User: How does a nanobody grip a site that mixes greasy side chains with charged groups and exposed backbone? The target is a DUF2325 domain-containing protein.

Target sequence: MSVVIIGGNDRMISEYKQICKEYQCKAKVFTQMPGNLKGQIGNPDLLVLFTSTVSHKMINSALKEASKKNLSIARCHSASSTALKSILSDHFIVS

Starting nanobody, numbered sequentially along the chain: DVQLVESGGGLVQPGGSLRLSCAASESSLSDYNVAWYRQGPGEQRELVAVIMKSGKTQYADSVKGRFTISRDNAKNMVYLLMSNLRPEDTAVYYCNRRGQGPWGQGTQVTVSS

Modelled complex:
Amino acid sequence: MSVVIIGGNDRMISEYKQICKEYQCKAKVFTQMPGNLKGQIGNPDLLVLFTSTVSHKMINSALKEASKKNLSIARCHSASSTALKSILSDHFIVS
Amino acid sequence: DVQLVESGGGLVQPGGSLRLSCAASESSLSDYNVAWYRQGPGEQRELVAVIMKSGKTQYADSVKGRFTISRDNAKNMVYLLMSNLRPEDTAVYYCNRRGQGPWGQGTQVTVSS
């Protein structure tokens, strides 16, 4: 399974990846605007958008790509570990 | 938002089988991850099975080997084939497109002798 995370805190990138690993997911994390958002998003099984930590430009770009690619997207104001775990538990099963 | 419609529930004896159906009227289910959830009396809703847009599937340990989630793109349907049903499988079953959409009415499955 693959997850792309847009937003969050730079200091939490490793923690986000470890949490995703517990749900058998490989994660890419973009806490800042990448130069090629369209290419970098790819086709993940889930796109997570932490809206409190990203610019309107980044939000709009992510939503546009998610719509074009029919991606499953979870939007959450909080970028906490608890918020990420709650999102993942609604989308994936931990064996 | 497209609301999904669940059907196919009923009363069945232990060891029996049912096939639940998940239908959408306006958008192709093949473009989305689709999941089945269930909620027993006085319990929290739990994730039972998932079929990803890629075709990958996941099952809760409690239903592995007994339940099969599948997709029929021609009919725009997702199914949950439930075999070897047990009284513990009694619940209201819901399907949902993960990351979007409200909950439907669900379909009641009752396993009793």

Model: It has to cover nonpolar surface while giving buried polar groups hydrogen-bond partners. Every structure and outcome here is computed, and none is confirmed by experiment.

User: If the nanobody's Tyr32 to Gly and Arg98 to Tyr were the only differences from the start, would binding remain the same?

Model: No, it is predicted to decrease. Tyr32 in CDR1 grazes target Asn70, and Arg98 in CDR3 rests against target His91. The mutant has no reliable pose, and either mutation could be responsible.

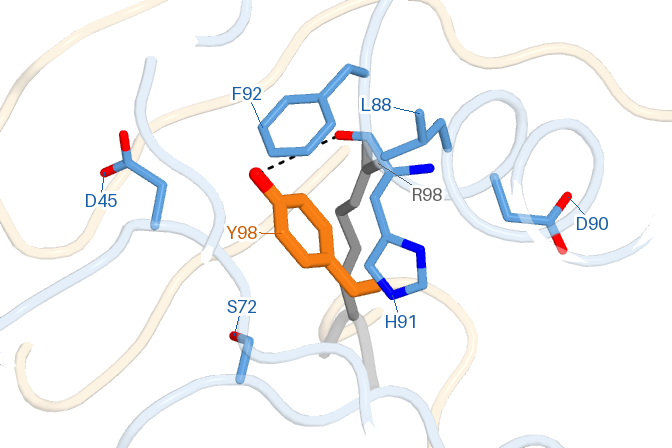
Arg98 to Tyr near target Asp90, His91 and Phe92, with the old side chain gray, the new one orange and target residues blue. Throughout, dashed lines are the polar contacts of just the one model drawn; a bond that most other predictions lack is treated as absent in the text.

User: Is binding stronger or weaker with Gln58 to Leu and Tyr59 to Phe, in CDR2?

Model: Weaker, by prediction, with no settled placement. Gln58 lies against target Met1 and Ile93 and hydrogen-bonds to the Ile93 backbone, while Tyr59 only brushes Ile93. Leucine cannot make that bond, a plausible but unisolated cause.

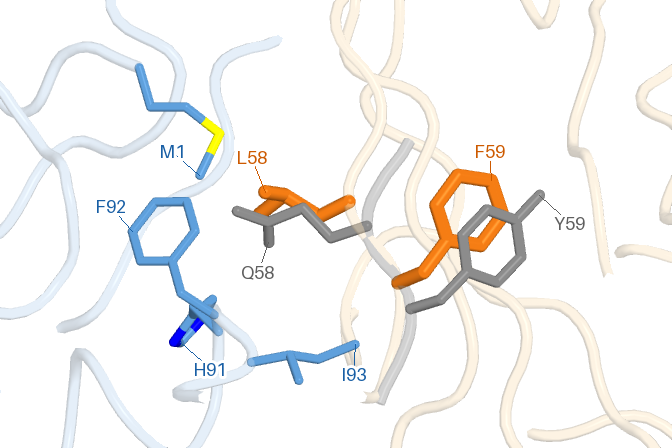
Gln58 to Leu and Tyr59 to Phe beside target Met1, Phe92 and Ile93.

User: With Lys53 to Arg and Gln58 to Phe, would the complex be more or less stable?

Model: Less stable in the prediction, and its arrangement is uncertain. Lys53 in CDR2 hydrogen-bonds to the backbone of target Lys69 and Asn70. Arginine can still donate such bonds, whereas phenylalanine cannot replace glutamine's, so position 58 is the likelier culprit.

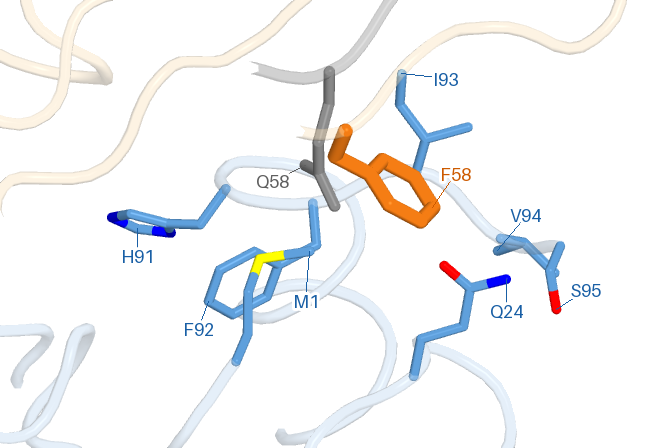
Gln58 to Phe near target Met1, Phe92 and Ile93.

User: Does Arg98 to Val disrupt association with the target?

Model: No, predicted association is about unchanged. Valine leans on target His91 as arginine does, suggesting the charge is dispensable, though framework Tyr37 loses its hydrogen bond to the target's Asp90 backbone. The start remains the running best.

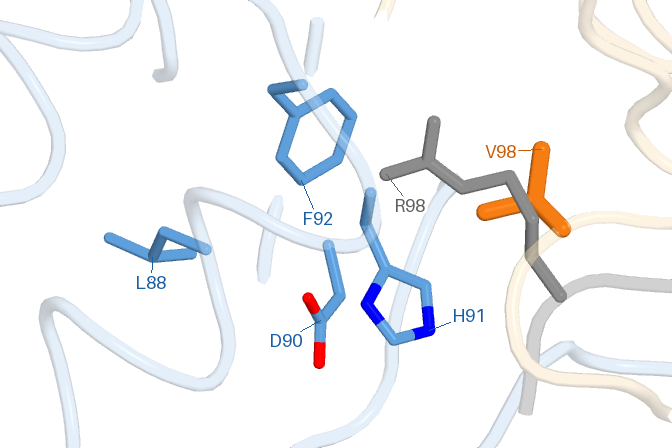
Arg98 to Val beside target Asp90 and His91.

User: What's the likely effect of Lys53 to Leu with Gln58 to Leu?

Model: Likely a loss in predicted binding, without a dependable pose. Both original side chains hydrogen-bond to target backbone and leucine cannot, but their shares of the loss are inseparable.

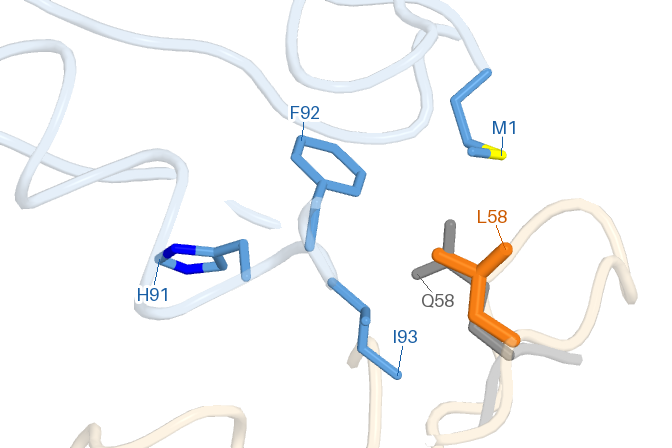
Gln58 to Leu near target Met1, Phe92 and Ile93.

User: Would binding stay the same with only Ser54 to Val?

Model: No, it is expected to fall, and the complex becomes uncertain. This CDR2 serine hardly reaches target Asp45, so contacts explain little. Branched, nonpolar valine may suit the loop or the nearby carboxylate poorly.

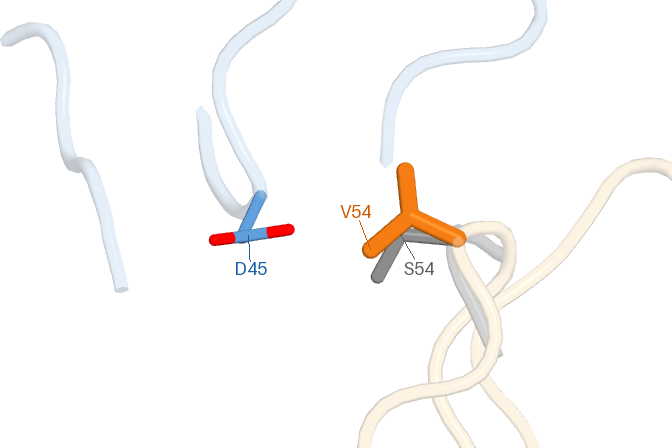
Ser54 to Val, overlaid on the earlier pose, near target Asp45.

User: Stronger or weaker for Tyr59 to Gln?

Model: Neither; predicted binding is about equal. Both side chains merely skim target Ile93, so the ring seems to add little. The running best still has no mutations.

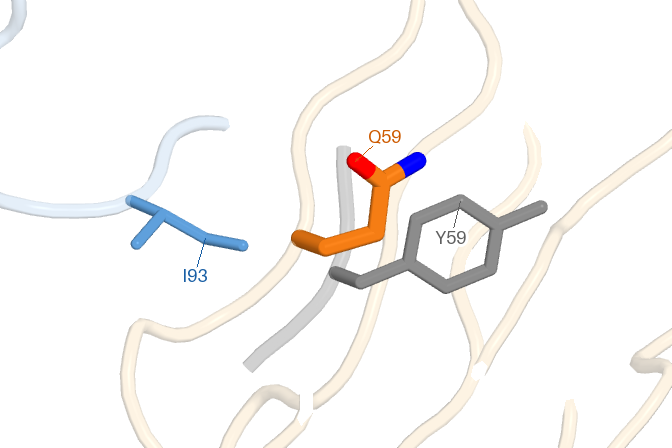
Tyr59 to Gln beside target Ile93.

User: Would Met52 to Asn make the complex more or less stable?

Model: More stable, as modelled. Methionine in CDR2 sits against target Met1 and Phe92. Asparagine keeps Met1, gives up Phe92, and meets target Asp45 with a hydrogen bond, probably helping because its amide complements the carboxylate. The nanobody's Gln58 also gains a bond to the target's Tyr23 backbone, while its Lys56 eases off Met1. This becomes the running best.

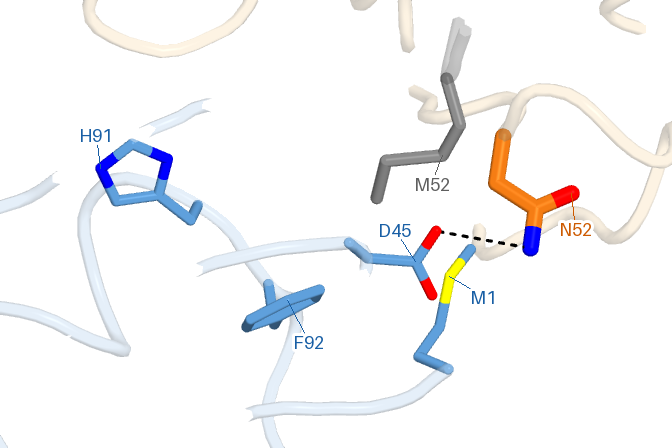
Met52 to Asn among target Met1, Asp45 and Phe92.

User: Does Gln100 to Glu disrupt association?

Model: No, the prediction shows little difference. This CDR3 glutamine has no steady partner, and glutamate just grazes target Ile73, so the new charge apparently finds little to act on. Gln100 stays.

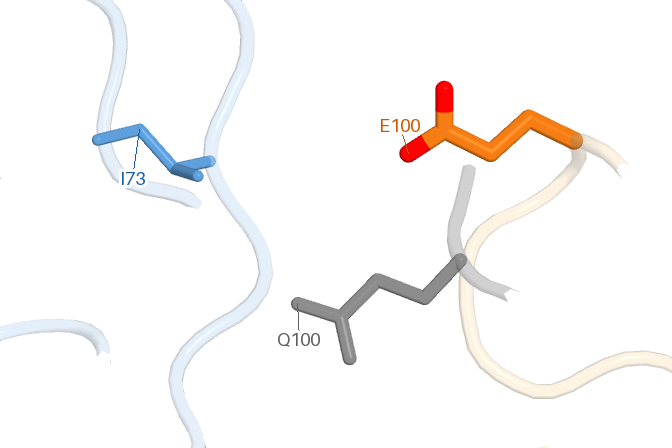
Gln100 to Glu near target Ile73, with the old binder overlaid on the new pose.

User: What should Gln58 to Phe do by itself?

Model: It likely causes a large loss in predicted binding, leaving no credible pose. In the running best, Gln58 nestles against target Met1, Phe92 and Ile93 while bonding to the backbone of Tyr23 and Ile93. The greasy surroundings might seem to invite a ring, but the amide's bonds appear essential, consistent with the earlier leucine mutants.

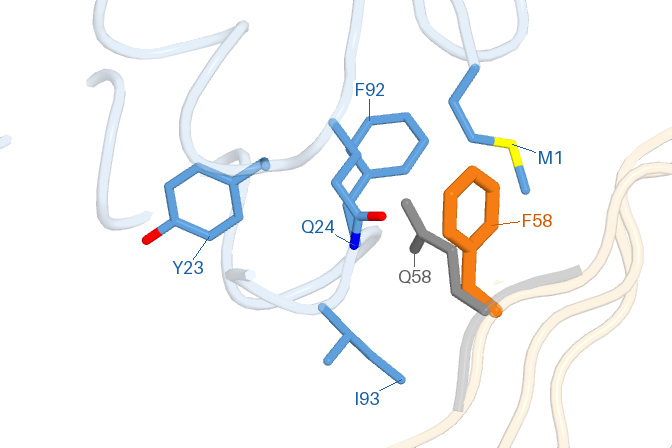
Gln58 to Phe, overlaid on the earlier pose, among target Met1, Tyr23, Phe92 and Ile93.

User: If Tyr32 to His and Asn52 to Gln were the only differences from the running best, would binding hold?

Model: No, it is predicted to drop sharply, with no trustworthy placement. Tyr32 now rests on target Asn70, and Asn52 bonds to target Asp45. Glutamine's extra carbon may misplace the amide, though longer methionine is tolerated there and His32 could be responsible instead.

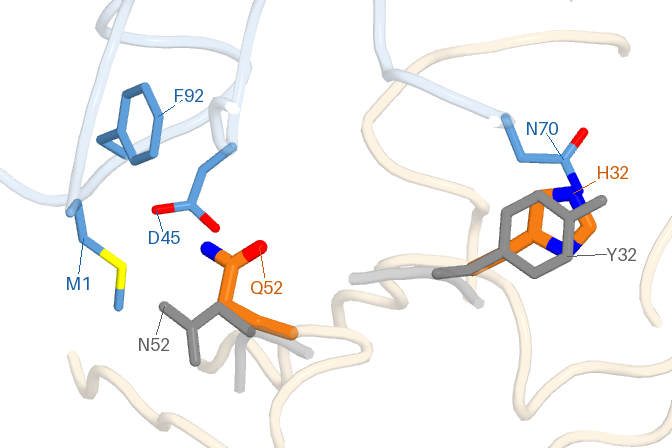
Asn52 to Gln and Tyr32 to His near target Met1, Asp45 and Asn70.

User: Is Lys56 to Gly stronger or weaker?

Model: Far weaker in the prediction, and the pose is unresolved. Lys56 has only a glancing contact with target Met1, which cannot explain so much. Glycine might make CDR2 too flexible.

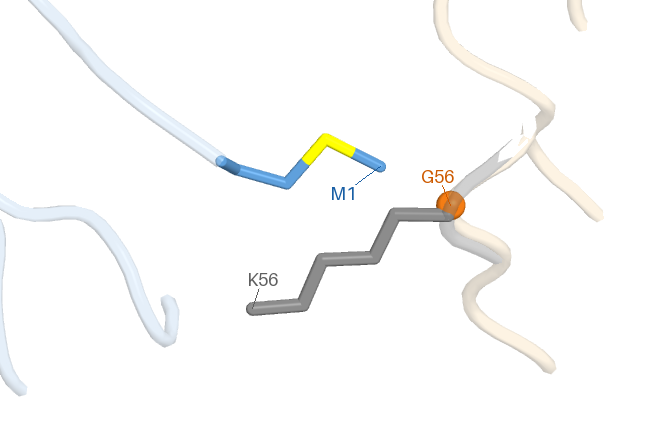
Lys56 to Gly beside target Met1.

User: Is the complex more or less stable with Tyr32 to Leu and Val50 to Pro?

Model: About equally stable, as computed. Leucine covers target Asn70 as tyrosine does. At position 50 in CDR2, proline keeps valine's faint touch on target Met1 and His91 and adds one on Ile93. The nanobody's Gln100 gains packing on target Ser72 and a bond to the Ile73 backbone, without net benefit. Neither mutation is kept.

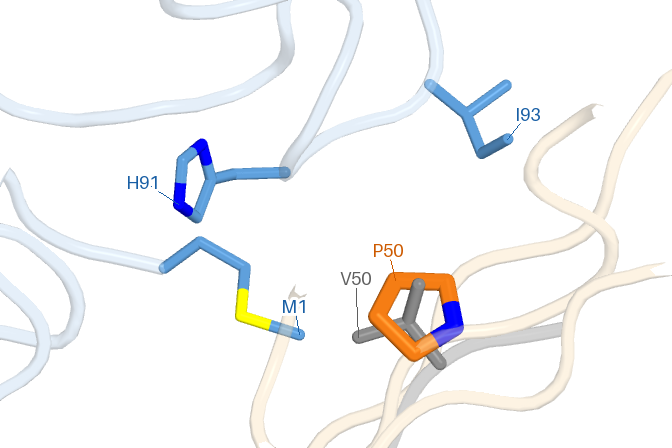
Val50 to Pro near target Met1, His91 and Ile93.

User: Do Lys56 to Tyr and Thr57 to Tyr disrupt association?

Model: Yes, severely in the prediction, which finds no convincing arrangement. Both original CDR2 residues only skirt target Met1, so lost contacts are a poor explanation. The rings may crowd the loop, or lysine itself may matter, since glycine also fares badly at 56.

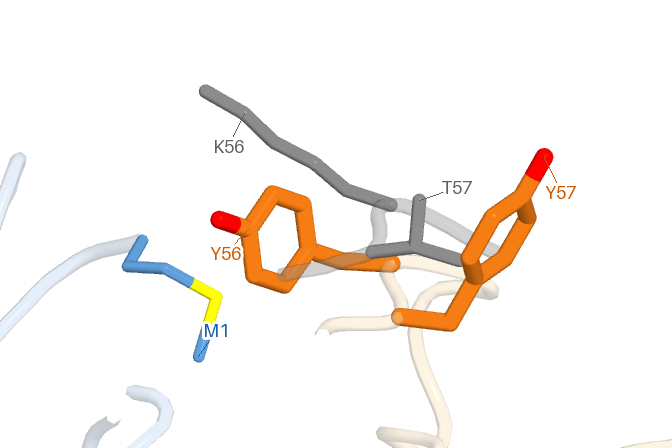
Lys56 to Tyr and Thr57 to Tyr beside target Met1.

User: What's the likely effect of Asn33 to Tyr with Lys53 to Arg?

Model: Likely a gain in predicted binding. Asn33 in CDR1 bonds to the target's Asp45 backbone; tyrosine instead bonds to the His91 backbone and lies against His91 and Phe92. Lys53 bonds to target Asn43 and the Lys69 backbone, whereas arginine only brushes that area. The nanobody's Leu47 also gains contact with His91, and its Arg97 backbone bonds to target Ser72. Tyrosine's combination of ring and hydroxyl may drive the gain, but neither mutation is tested alone. Both enter the running best.

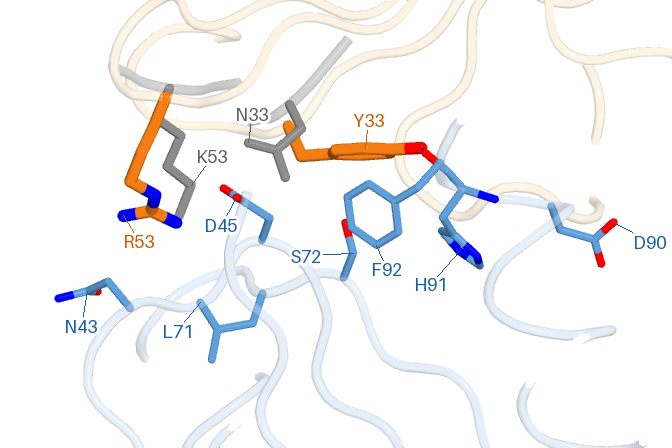
Lys53 to Arg and Asn33 to Tyr near target Asn43, Asp45, His91 and Phe92.

User: Would binding remain the same with Gly99 to Val added?

Model: No, it is predicted to increase. Glycine in CDR3 scarcely meets target Asp90 and His91, while valine fits against both, probably filling spare room and steadying the loop. The nanobody's Tyr33, Arg97 and Gln100 gain packing on target Asp45, Asn70 and Ala74 respectively, although its Arg98 backbone loses a bond to His91. Val99 is kept.

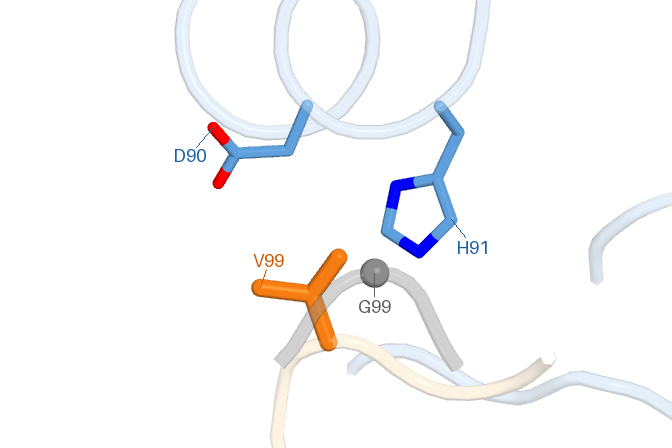
Gly99 to Val beside target Asp90 and His91.

User: Which design is best overall?

Model: The one combining Asn33 to Tyr, Met52 to Asn, Lys53 to Arg and Gly99 to Val. Its predicted binding is far better than the start's, with a confidently modelled interface.

Sequence: DVQLVESGGGLVQPGGSLRLSCAASESSLSDYYVAWYRQGPGEQRELVAVINRSGKTQYADSVKGRFTISRDNAKNMVYLLMSNLRPEDTAVYYCNRRVQGPWGQGTQVTVSS

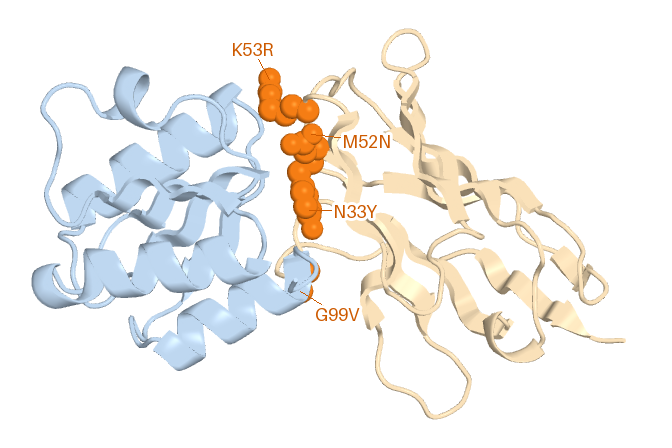
The whole final complex, with the target pale blue, the binder pale orange and side chains differing from the start as orange spheres.

User: What does this target want from a binder?

Model: The predictions favor packing around the target's Met1 and its Asp90 to Ile93 stretch, secured by hydrogen bonds. On the nanobody, that means glutamine at 58 to reach target backbone, a short amide at 52 for target Asp45, and a compact nonpolar side chain at 99. Tyrosine at 33, favored together with Arg53, covers target His91 and Phe92. Framework Tyr37 and Leu47 support that patch, while Arg97, Arg98 and Gln100 line the target from Asn70 to Arg75.

The predictions argue against hydrophobic replacements at 58, valine at 54, glycine at 56 and paired tyrosines at 56 and 57. Positions 59, 98 and 100 tolerate some substitution in earlier designs, but light contact alone does not make a position safe to change.